# Fitting a minibinder to a Gp84-like domain

A binder for this site faces a problem of mixed chemistry: aromatic and aliphatic side chains lie among charged ones, spread over a helix, strands and loops. Covering nonpolar surface is generally favorable, but any polar group buried along with it needs a partner to replace water.

The target is a Gp84-like domain-containing protein from an unclassified Fromanvirus, possibly just one domain of it, and the binder is a 94-residue minibinder. All structures and binding effects here come from computation, not measurement.

Target sequence: MYQLTLTKHHDPDGTLVVTGDSITKLLEAMNEAADRHGYYTTWIEPRSHGNIFRLDDDTEPVGAWEVSKL

Starting binder: DDDDDDDDDDDEELAIAFMFVRRDLRLAKHKFRRAASSGSERDIRRFYLQLERLRYLLERLYSFKNVSESARRSISRFAEKVAEFERLYRRLRQ

The predicted pose of the binder on its target:
């Protein structure tokens, strides 16, 4: 069981938590949602974390994602 | 493959890595097109930062052990694309 946590750098109350049995499926769902909302994600560590950027202004990250094992 | 090596984590991690490769390559193309069209320093820097991310991904891909022949070919193709984007970046700097 894994937990994907998405945080916003300027709004910690906007933290979103999703759980699932597969890291790959969690990340696929995250990336699909990011595409729909005009964001993209980066991979800093496989299976652990990365940054979230706006597609139209990606000079600084607007958030981060992290996978942890429950 | 249960006998000796712990290859299952590498297979899943490799799939995750290629998921990001595909998305980051698409974004690099978009950032190149924007930089080439605008010529602005901001867009050229954004394209450069995307190249840094591609190089990081390539380095991580080279760290996988016991990859299949198909995976090795995919990594080589990705390396060729990174080299192409590096050449495009140098042209933009001129």
């Amino acid at each position: 069981m894994y937990q994907l946590t998405l945080t916003k750098h300027h709004d910690p109350d906007g933290t979103l938590v999703v759980t699932g049995d597969s890291i790959t499926k969690l990340l696929e769902a995250m990336n699909e949602a990011a595409d729909r909302h005009g964001y993209y994600t980066t991979w800093i560590e496989p299976r652990s974390h990365g940054n979230i950027f706006r597609l139209d202004d990606d000079t600084e990250p607007v958030g981060a994602w992290e996978v942890s094992k429950l | 493959d249960d006998d000796d090596d712990d290859d299952d984590d590498d297979d899943e991690e490799l799939a995750i890595a290629f998921m990001f490769v595909r998305r980051d390559l698409r974004l690099a193309k978009h950032k190149f097109r924007r930089a080439a069209s605008s010529g602005s320093e901001r867009d050229i820097r954004r394209f450069y930062l995307q190249l840094e991310r591609l190089r990081y991904l390539l380095e991580r891909l080279y760290s996988f052990k016991n990859v299949s022949e198909s995976a090795r070919r995919s990594i080589s193709r990705f390396a060729e694309k990174v080299a192409e984007f590096e050449r495009l970046y140098r042209r933009l700097r001129q």

Each mutant is made from the running best, initially the starting binder, and compared with it. Changes always refer to binder residues.

## E13K+R46N

Is binding to the target diminished in the E13K+R46N mutant?

Result: Yes, predicted binding is diminished. E13, in the binder's first helix, lies against target P46 and R47. Binder R46, in the second helix, hydrogen-bonds to the target L55 backbone and pairs with D58. The mutant has no reliable placement. Lysine may repel target R47, and asparagine cannot keep the salt bridge, but their effects cannot be separated.

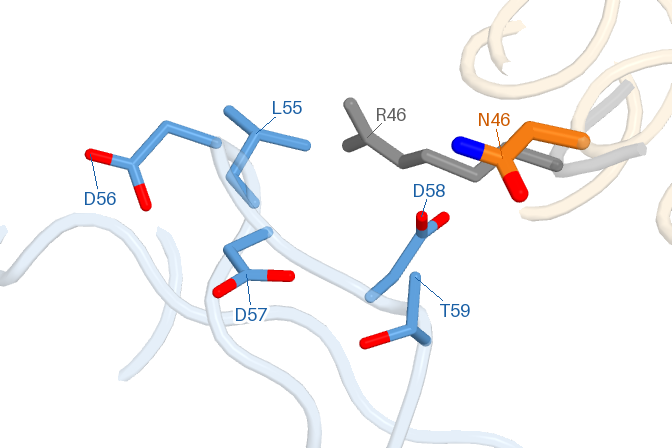
R46N near target L55 and D58, with the old side chain gray, the new one orange and target residues blue. The close-ups each come from a single predicted structure, whose polar contacts are dashed; the description keeps to bonds found in a majority of the models.

## F20M+R26E

Is F20M+R26E a good idea or a bad idea for binding?

Result: A bad idea; predicted binding drops. In the first helix, F20 nestles among target L27, T41, T42, W43 and W65, while R26 pairs with target D35. The mutant's position is uncertain. Methionine lacks the broad ring, and glutamate would face another acid, so either could be responsible.

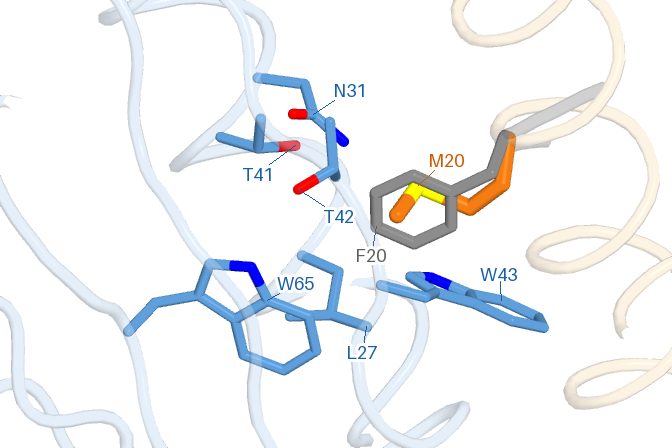
F20M with target L27, T41, T42, W43 and W65.

## R23M+R60H

What does R23M+R60H do to the interaction with the target?

Result: It loosens the modelled interaction. R23, in the first helix, touches target N31 and pairs with D35; R60, in the second, rests on target W43. Both positions lose a long cationic side chain, but with no dependable model of the complex, neither can be singled out.

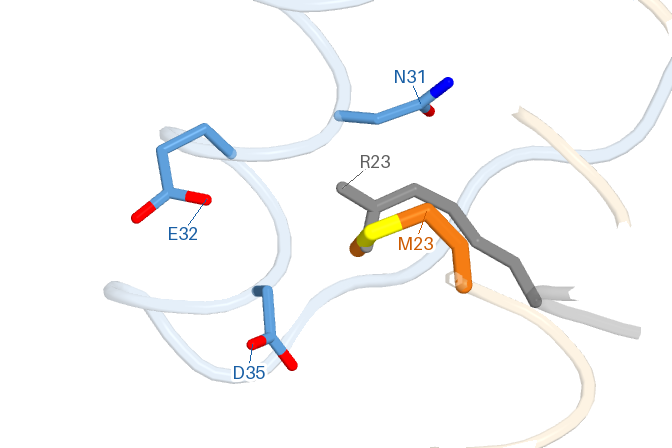
R23M with target N31, E32 and D35.

## D9N+Q50L

Relative to the running best, is the D9N+Q50L mutant a tighter or a looser binder?

Result: Neither; predicted affinity is about the same. Binder D9 forms a salt bridge with target R47, which neutral N9 merely touches. Q50 grazes target Y40, and L50 has no lasting contact. Both interactions appear dispensable, and the changes are not kept.

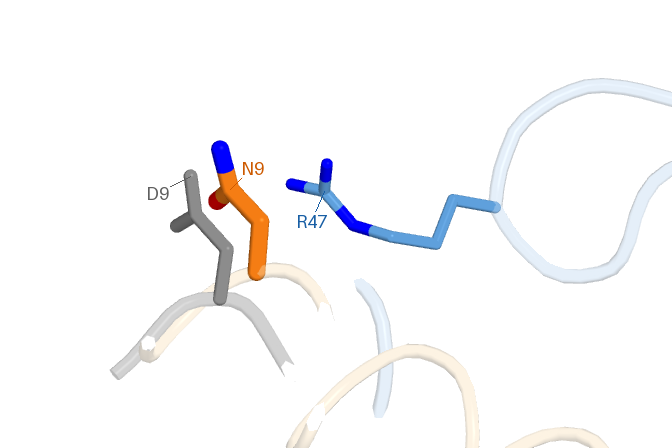
D9N beside target R47.

## R53W+Y56F

Would R53W+Y56F strengthen the binder's grip on the target?

Result: No, it is predicted to weaken the grip. In the second helix, R53 hydrogen-bonds to target Y40, touches F53 and pairs with D58, while Y56 only brushes target W43 and I44. The mutant cannot be placed with confidence. Replacing R53's charge with a bulky ring is a plausible cause, though Y56 also loses its hydroxyl.

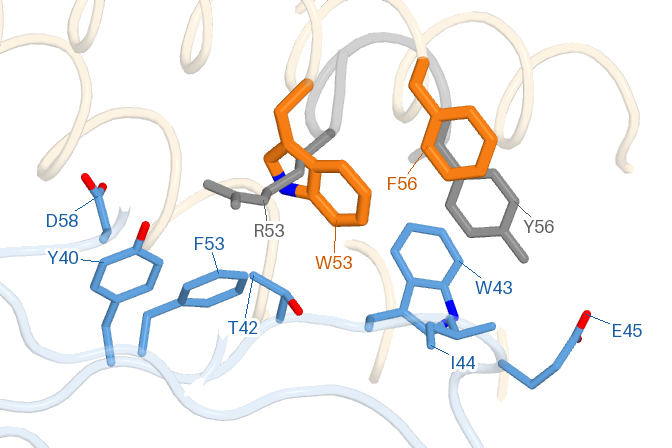
R53W+Y56F with target Y40, W43, I44, F53 and D58.

## E13I+R46F

What does E13I+R46F do to affinity for the target?

Result: It lowers predicted affinity. Isoleucine removes the acid beside target P46 and R47, and phenylalanine can neither bond to the target L55 backbone nor pair with D58. No convincing arrangement emerges. Both mutants lacking binder R46 fare worse, suggesting that its polar contacts matter, but both also alter E13.

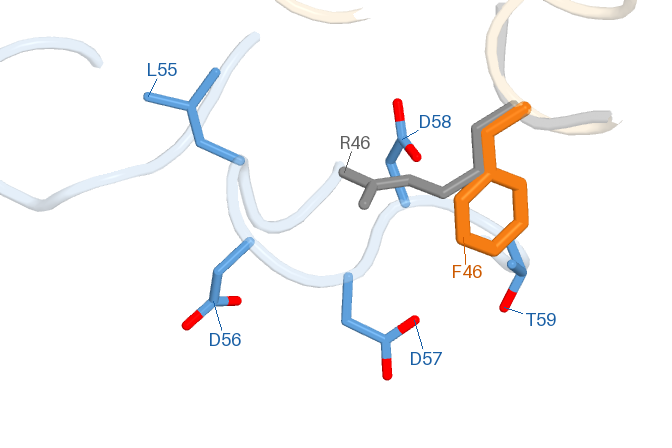
R46F near target L55 and D58, with the mutant laid onto the earlier design's pose.

## I16L+K31L

Is binding diminished in the I16L+K31L mutant?

Result: Yes, the computed binding is weaker. Binder I16 sits against I23, T24 and L27 on the target's helix, and binder K31 pairs with target D58. The mutant's binding mode is unresolved. Altered branching at position 16 or the missing charge at 31 might account for the loss.

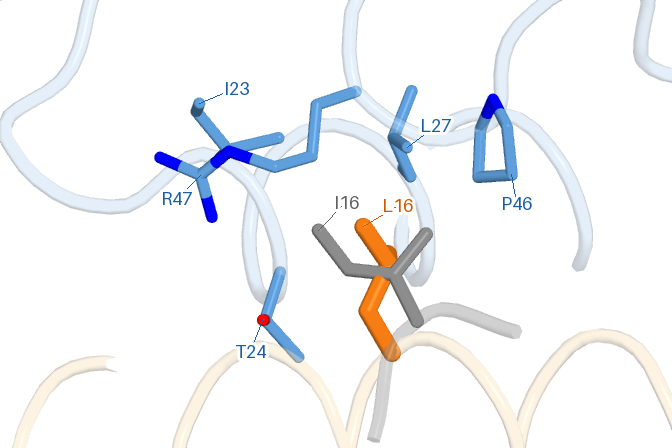
I16L with target I23, T24 and L27.

## A15E+Y56R

For binding, is A15E+Y56R a good or a bad idea?

Result: A good idea; predicted affinity rises, and this mutant becomes the running best. Position 15 has no stable contact before or after. Y56 only skims the target, whereas R56 forms a salt bridge with target D58, which plausibly helps.

Other contacts rearrange too. Binder R23 and R60 gain hydrogen bonds to the backbones of target T41 and W43, respectively, while the salt bridges of binder R23 and K31 disappear. The gain belongs to the two changes together.

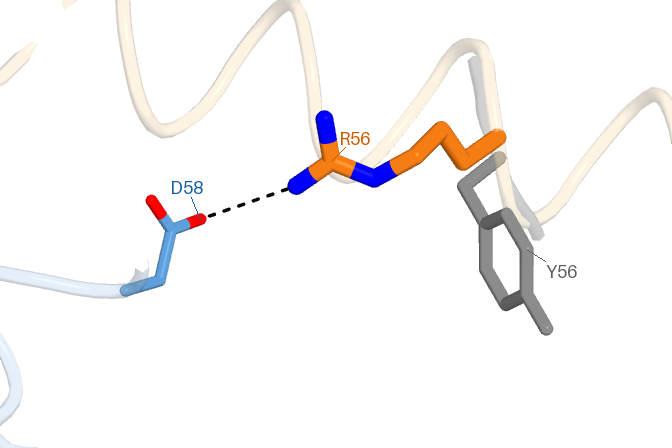
Y56R beside target D58, with the old binder laid onto the new pose.

## E13K+R60Y

How does E13K+R60Y affect the interaction?

Result: The predicted interaction loosens. E13 lies near the like-charged target E45, but K13 swaps that mismatch for one with target R47. R60 hydrogen-bonds to the backbones of target W43 and I44, whereas Y60 only touches target P46. The binder shifts, and its A17 leaves target W43. Repulsion and lost hydrogen bonds may both contribute.

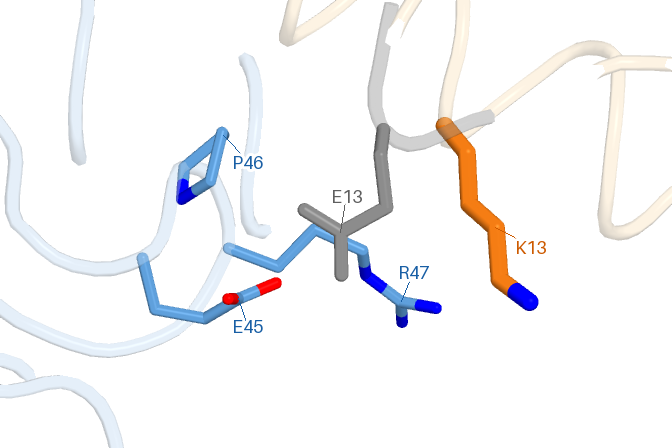
E13K with target E45, P46 and R47.

## R23L+K31D

Compared with the running best, does the R23L+K31D mutant bind more tightly or more loosely?

Result: Far more loosely, by prediction. Here R23 hydrogen-bonds to target N31 and T41, which leucine's side chain cannot do. K31 has no persistent contact, but aspartate could bring negative charge near target D58. Without a trustworthy placement, both explanations remain open.

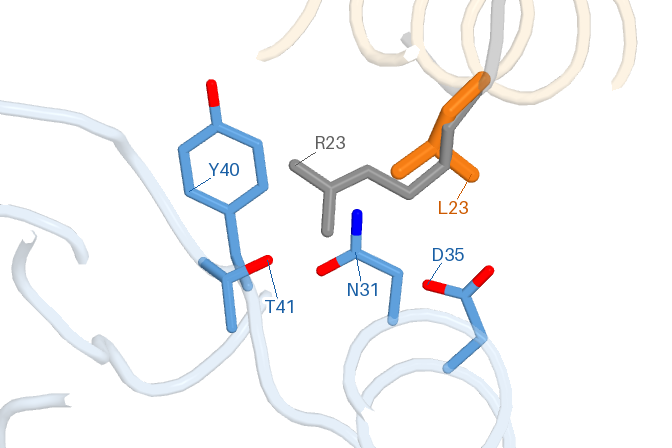
R23L with target N31, D35, Y40 and T41, the mutant laid onto the earlier design's pose.

## D8E+M19V

Would D8E+M19V strengthen the grip?

Result: Yes, predicted binding strengthens, and both changes carry forward. Neither acid at position 8 holds a contact. M19 lies on target L27 and E28, while V19 lies on target T24 and L27.

The binder shifts: its E12 leaves target R47 for I23, its E15 hydrogen-bonds to target T24, and its I16 reaches target W43. Compact valine may seat better against the target's helix, although it is not tested alone.

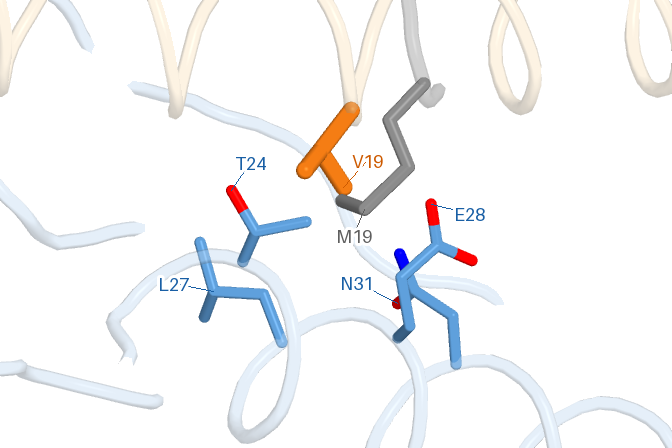
M19V with target T24, L27, E28 and N31.

## R26Q+R56L

What happens to affinity with R26Q+R56L?

Result: Predicted affinity falls. By now R26 only grazes target D35, and R56 only grazes target E45. Neither replacement keeps a regular contact, and binder R53 loses touch with target T42. Such faint contacts explain little, though removing two positive charges may reduce attraction to an acidic surface.

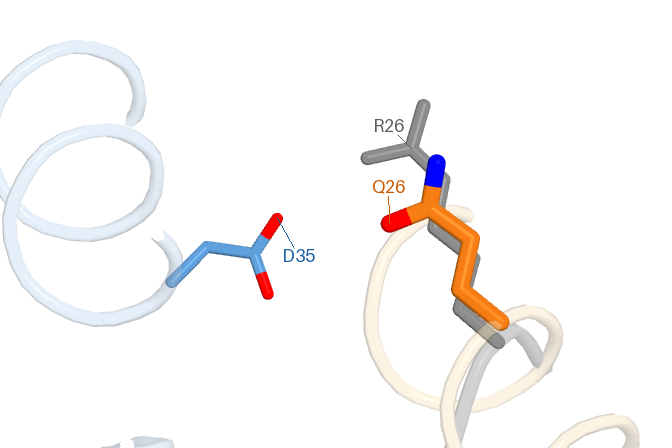
R26Q beside target D35.

## E13I+V19N

Is binding diminished in the E13I+V19N mutant?

Result: Yes, predicted binding is greatly diminished. E13 touches target P46, V19 covers target T24 and L27, and the mutant has no credible docking position. Asparagine's polar amide would be a poor match for target L27, but isoleucine at 13 could share the blame.

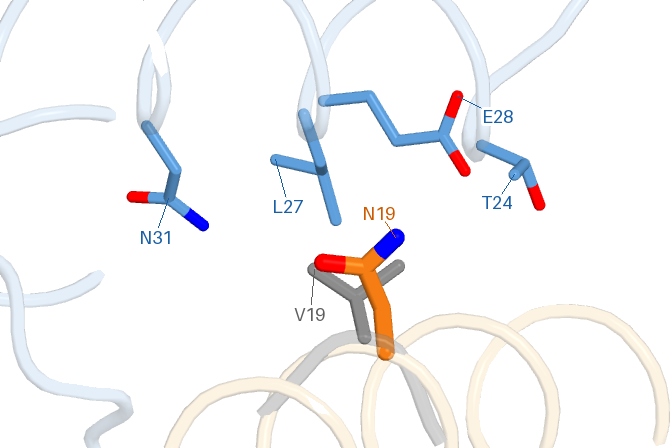
V19N with target T24, L27, E28 and N31.

## R23V

Is R23V good or bad for binding?

Result: Good; predicted affinity rises, making this the running best. In the current pose, R23 touches target N31 and pairs with D35. Valine keeps the first contact and gives up the second, so that salt bridge is dispensable here.

This change stands alone and earns the credit, though the contacts do not explain the gain. A small, rigid side chain may fit more easily. The earlier methionine and leucine came with other changes in other backgrounds, so their losses need not reflect position 23.

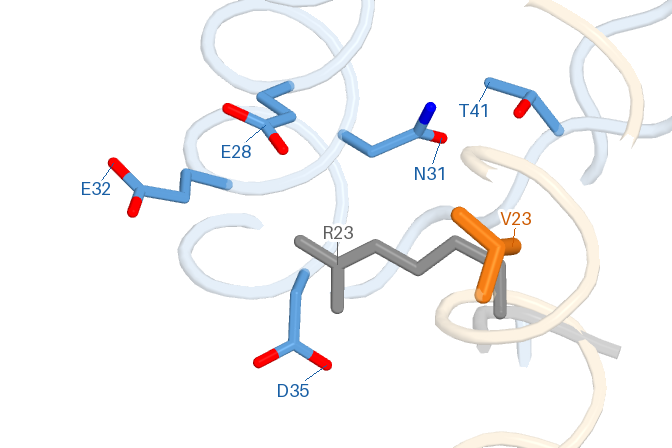
R23V with target N31, D35 and T41.

## E13L+D24Y

What does E13L+D24Y do to the interaction?

Result: It tightens the modelled interaction, and both changes are kept. E13 touches target W43 and P46 but sits near the acidic E45; L13 removes that mismatch and only brushes the target. D24 has no sustained contact, whereas Y24 rests on target T42 and hydrogen-bonds to the W43 backbone.

Tyrosine's new contacts are a likely contributor. Charge relief may help too, but it is no guarantee, since both E13I mutants fare worse.

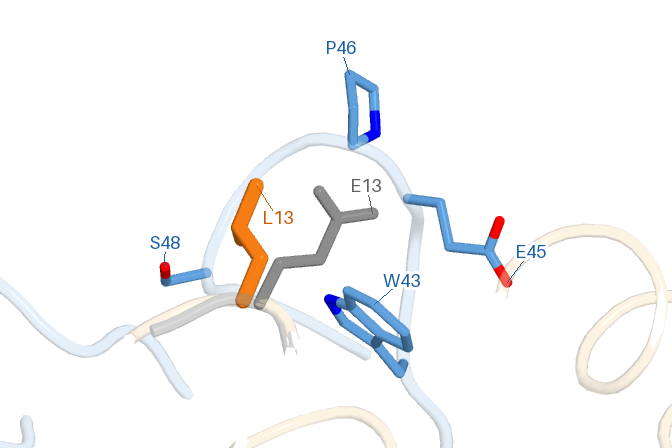
E13L with target W43, E45, P46 and S48.

## I16M+R60Y

Relative to the running best, is the I16M+R60Y mutant tighter or looser?

Result: Neither; predicted affinity roughly matches, so the running best stays. M16 retains I16's contacts with target I23, L27, W43 and S48 and adds W65. Y60 retains R60's contacts with target W43 and E45 and adds P46. Touching more residues brings no evident benefit here.

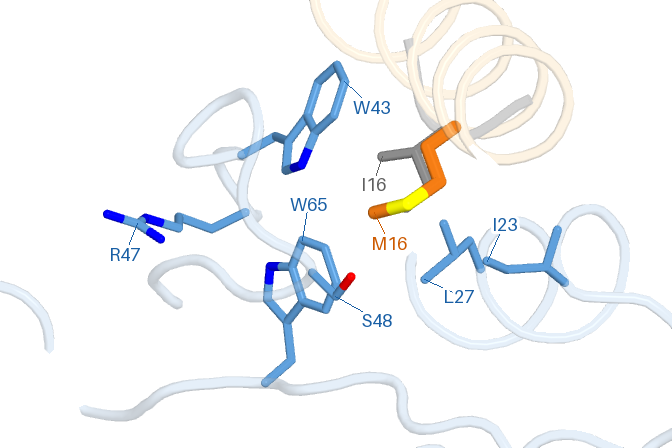
I16M with target I23, L27, W43, S48 and W65.

## The final design

The best design overall carries D8E+E13L+A15E+M19V+R23V+D24Y+Y56R. It is predicted to bind far better than the starting binder, with a confidently modelled interface.

Final binder: DDDDDDDEDDDELLEIAFVFVRVYLRLAKHKFRRAASSGSERDIRRFYLQLERLRRLLERLYSFKNVSESARRSISRFAEKVAEFERLYRRLRQ

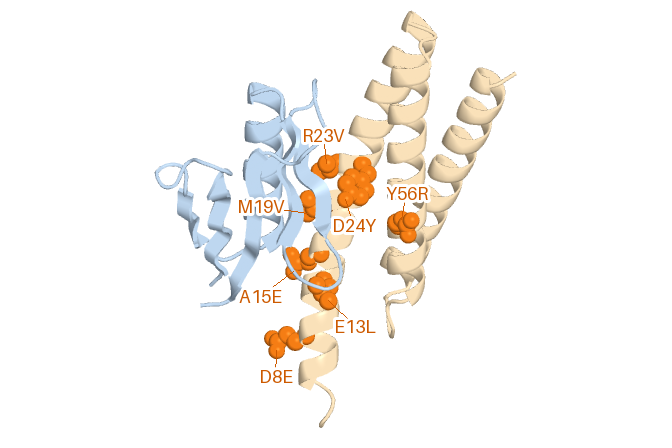
The final complex, with the target pale blue, the binder pale orange and side chains that differ from the start as orange spheres.

## What this target wants

The predictions favor a nonpolar core on the binder's first helix. I16 and V19 cover the target's helix around L27, while A17 and F20 meet target W43, joined by L57 and R60 from the second helix. Valine at 23, against target N31, is the only change shown to help by itself. Tyrosine at 24 offers both packing and a backbone hydrogen bond to the target's strand.

Around that core, the models favor complementary polar groups. Binder E12 engages target Y2 and K69, and binder E15 engages target T24. Binder R22 pairs with target E28, while binder K31 and R46 pair with target D58.

The predictions discourage lysine at 13, asparagine at 19, acids at 26 or 31, giving up the ring at 20, and replacing the arginines at 46, 53 or 56. Each of these cautions rests on paired changes, so none is established individually.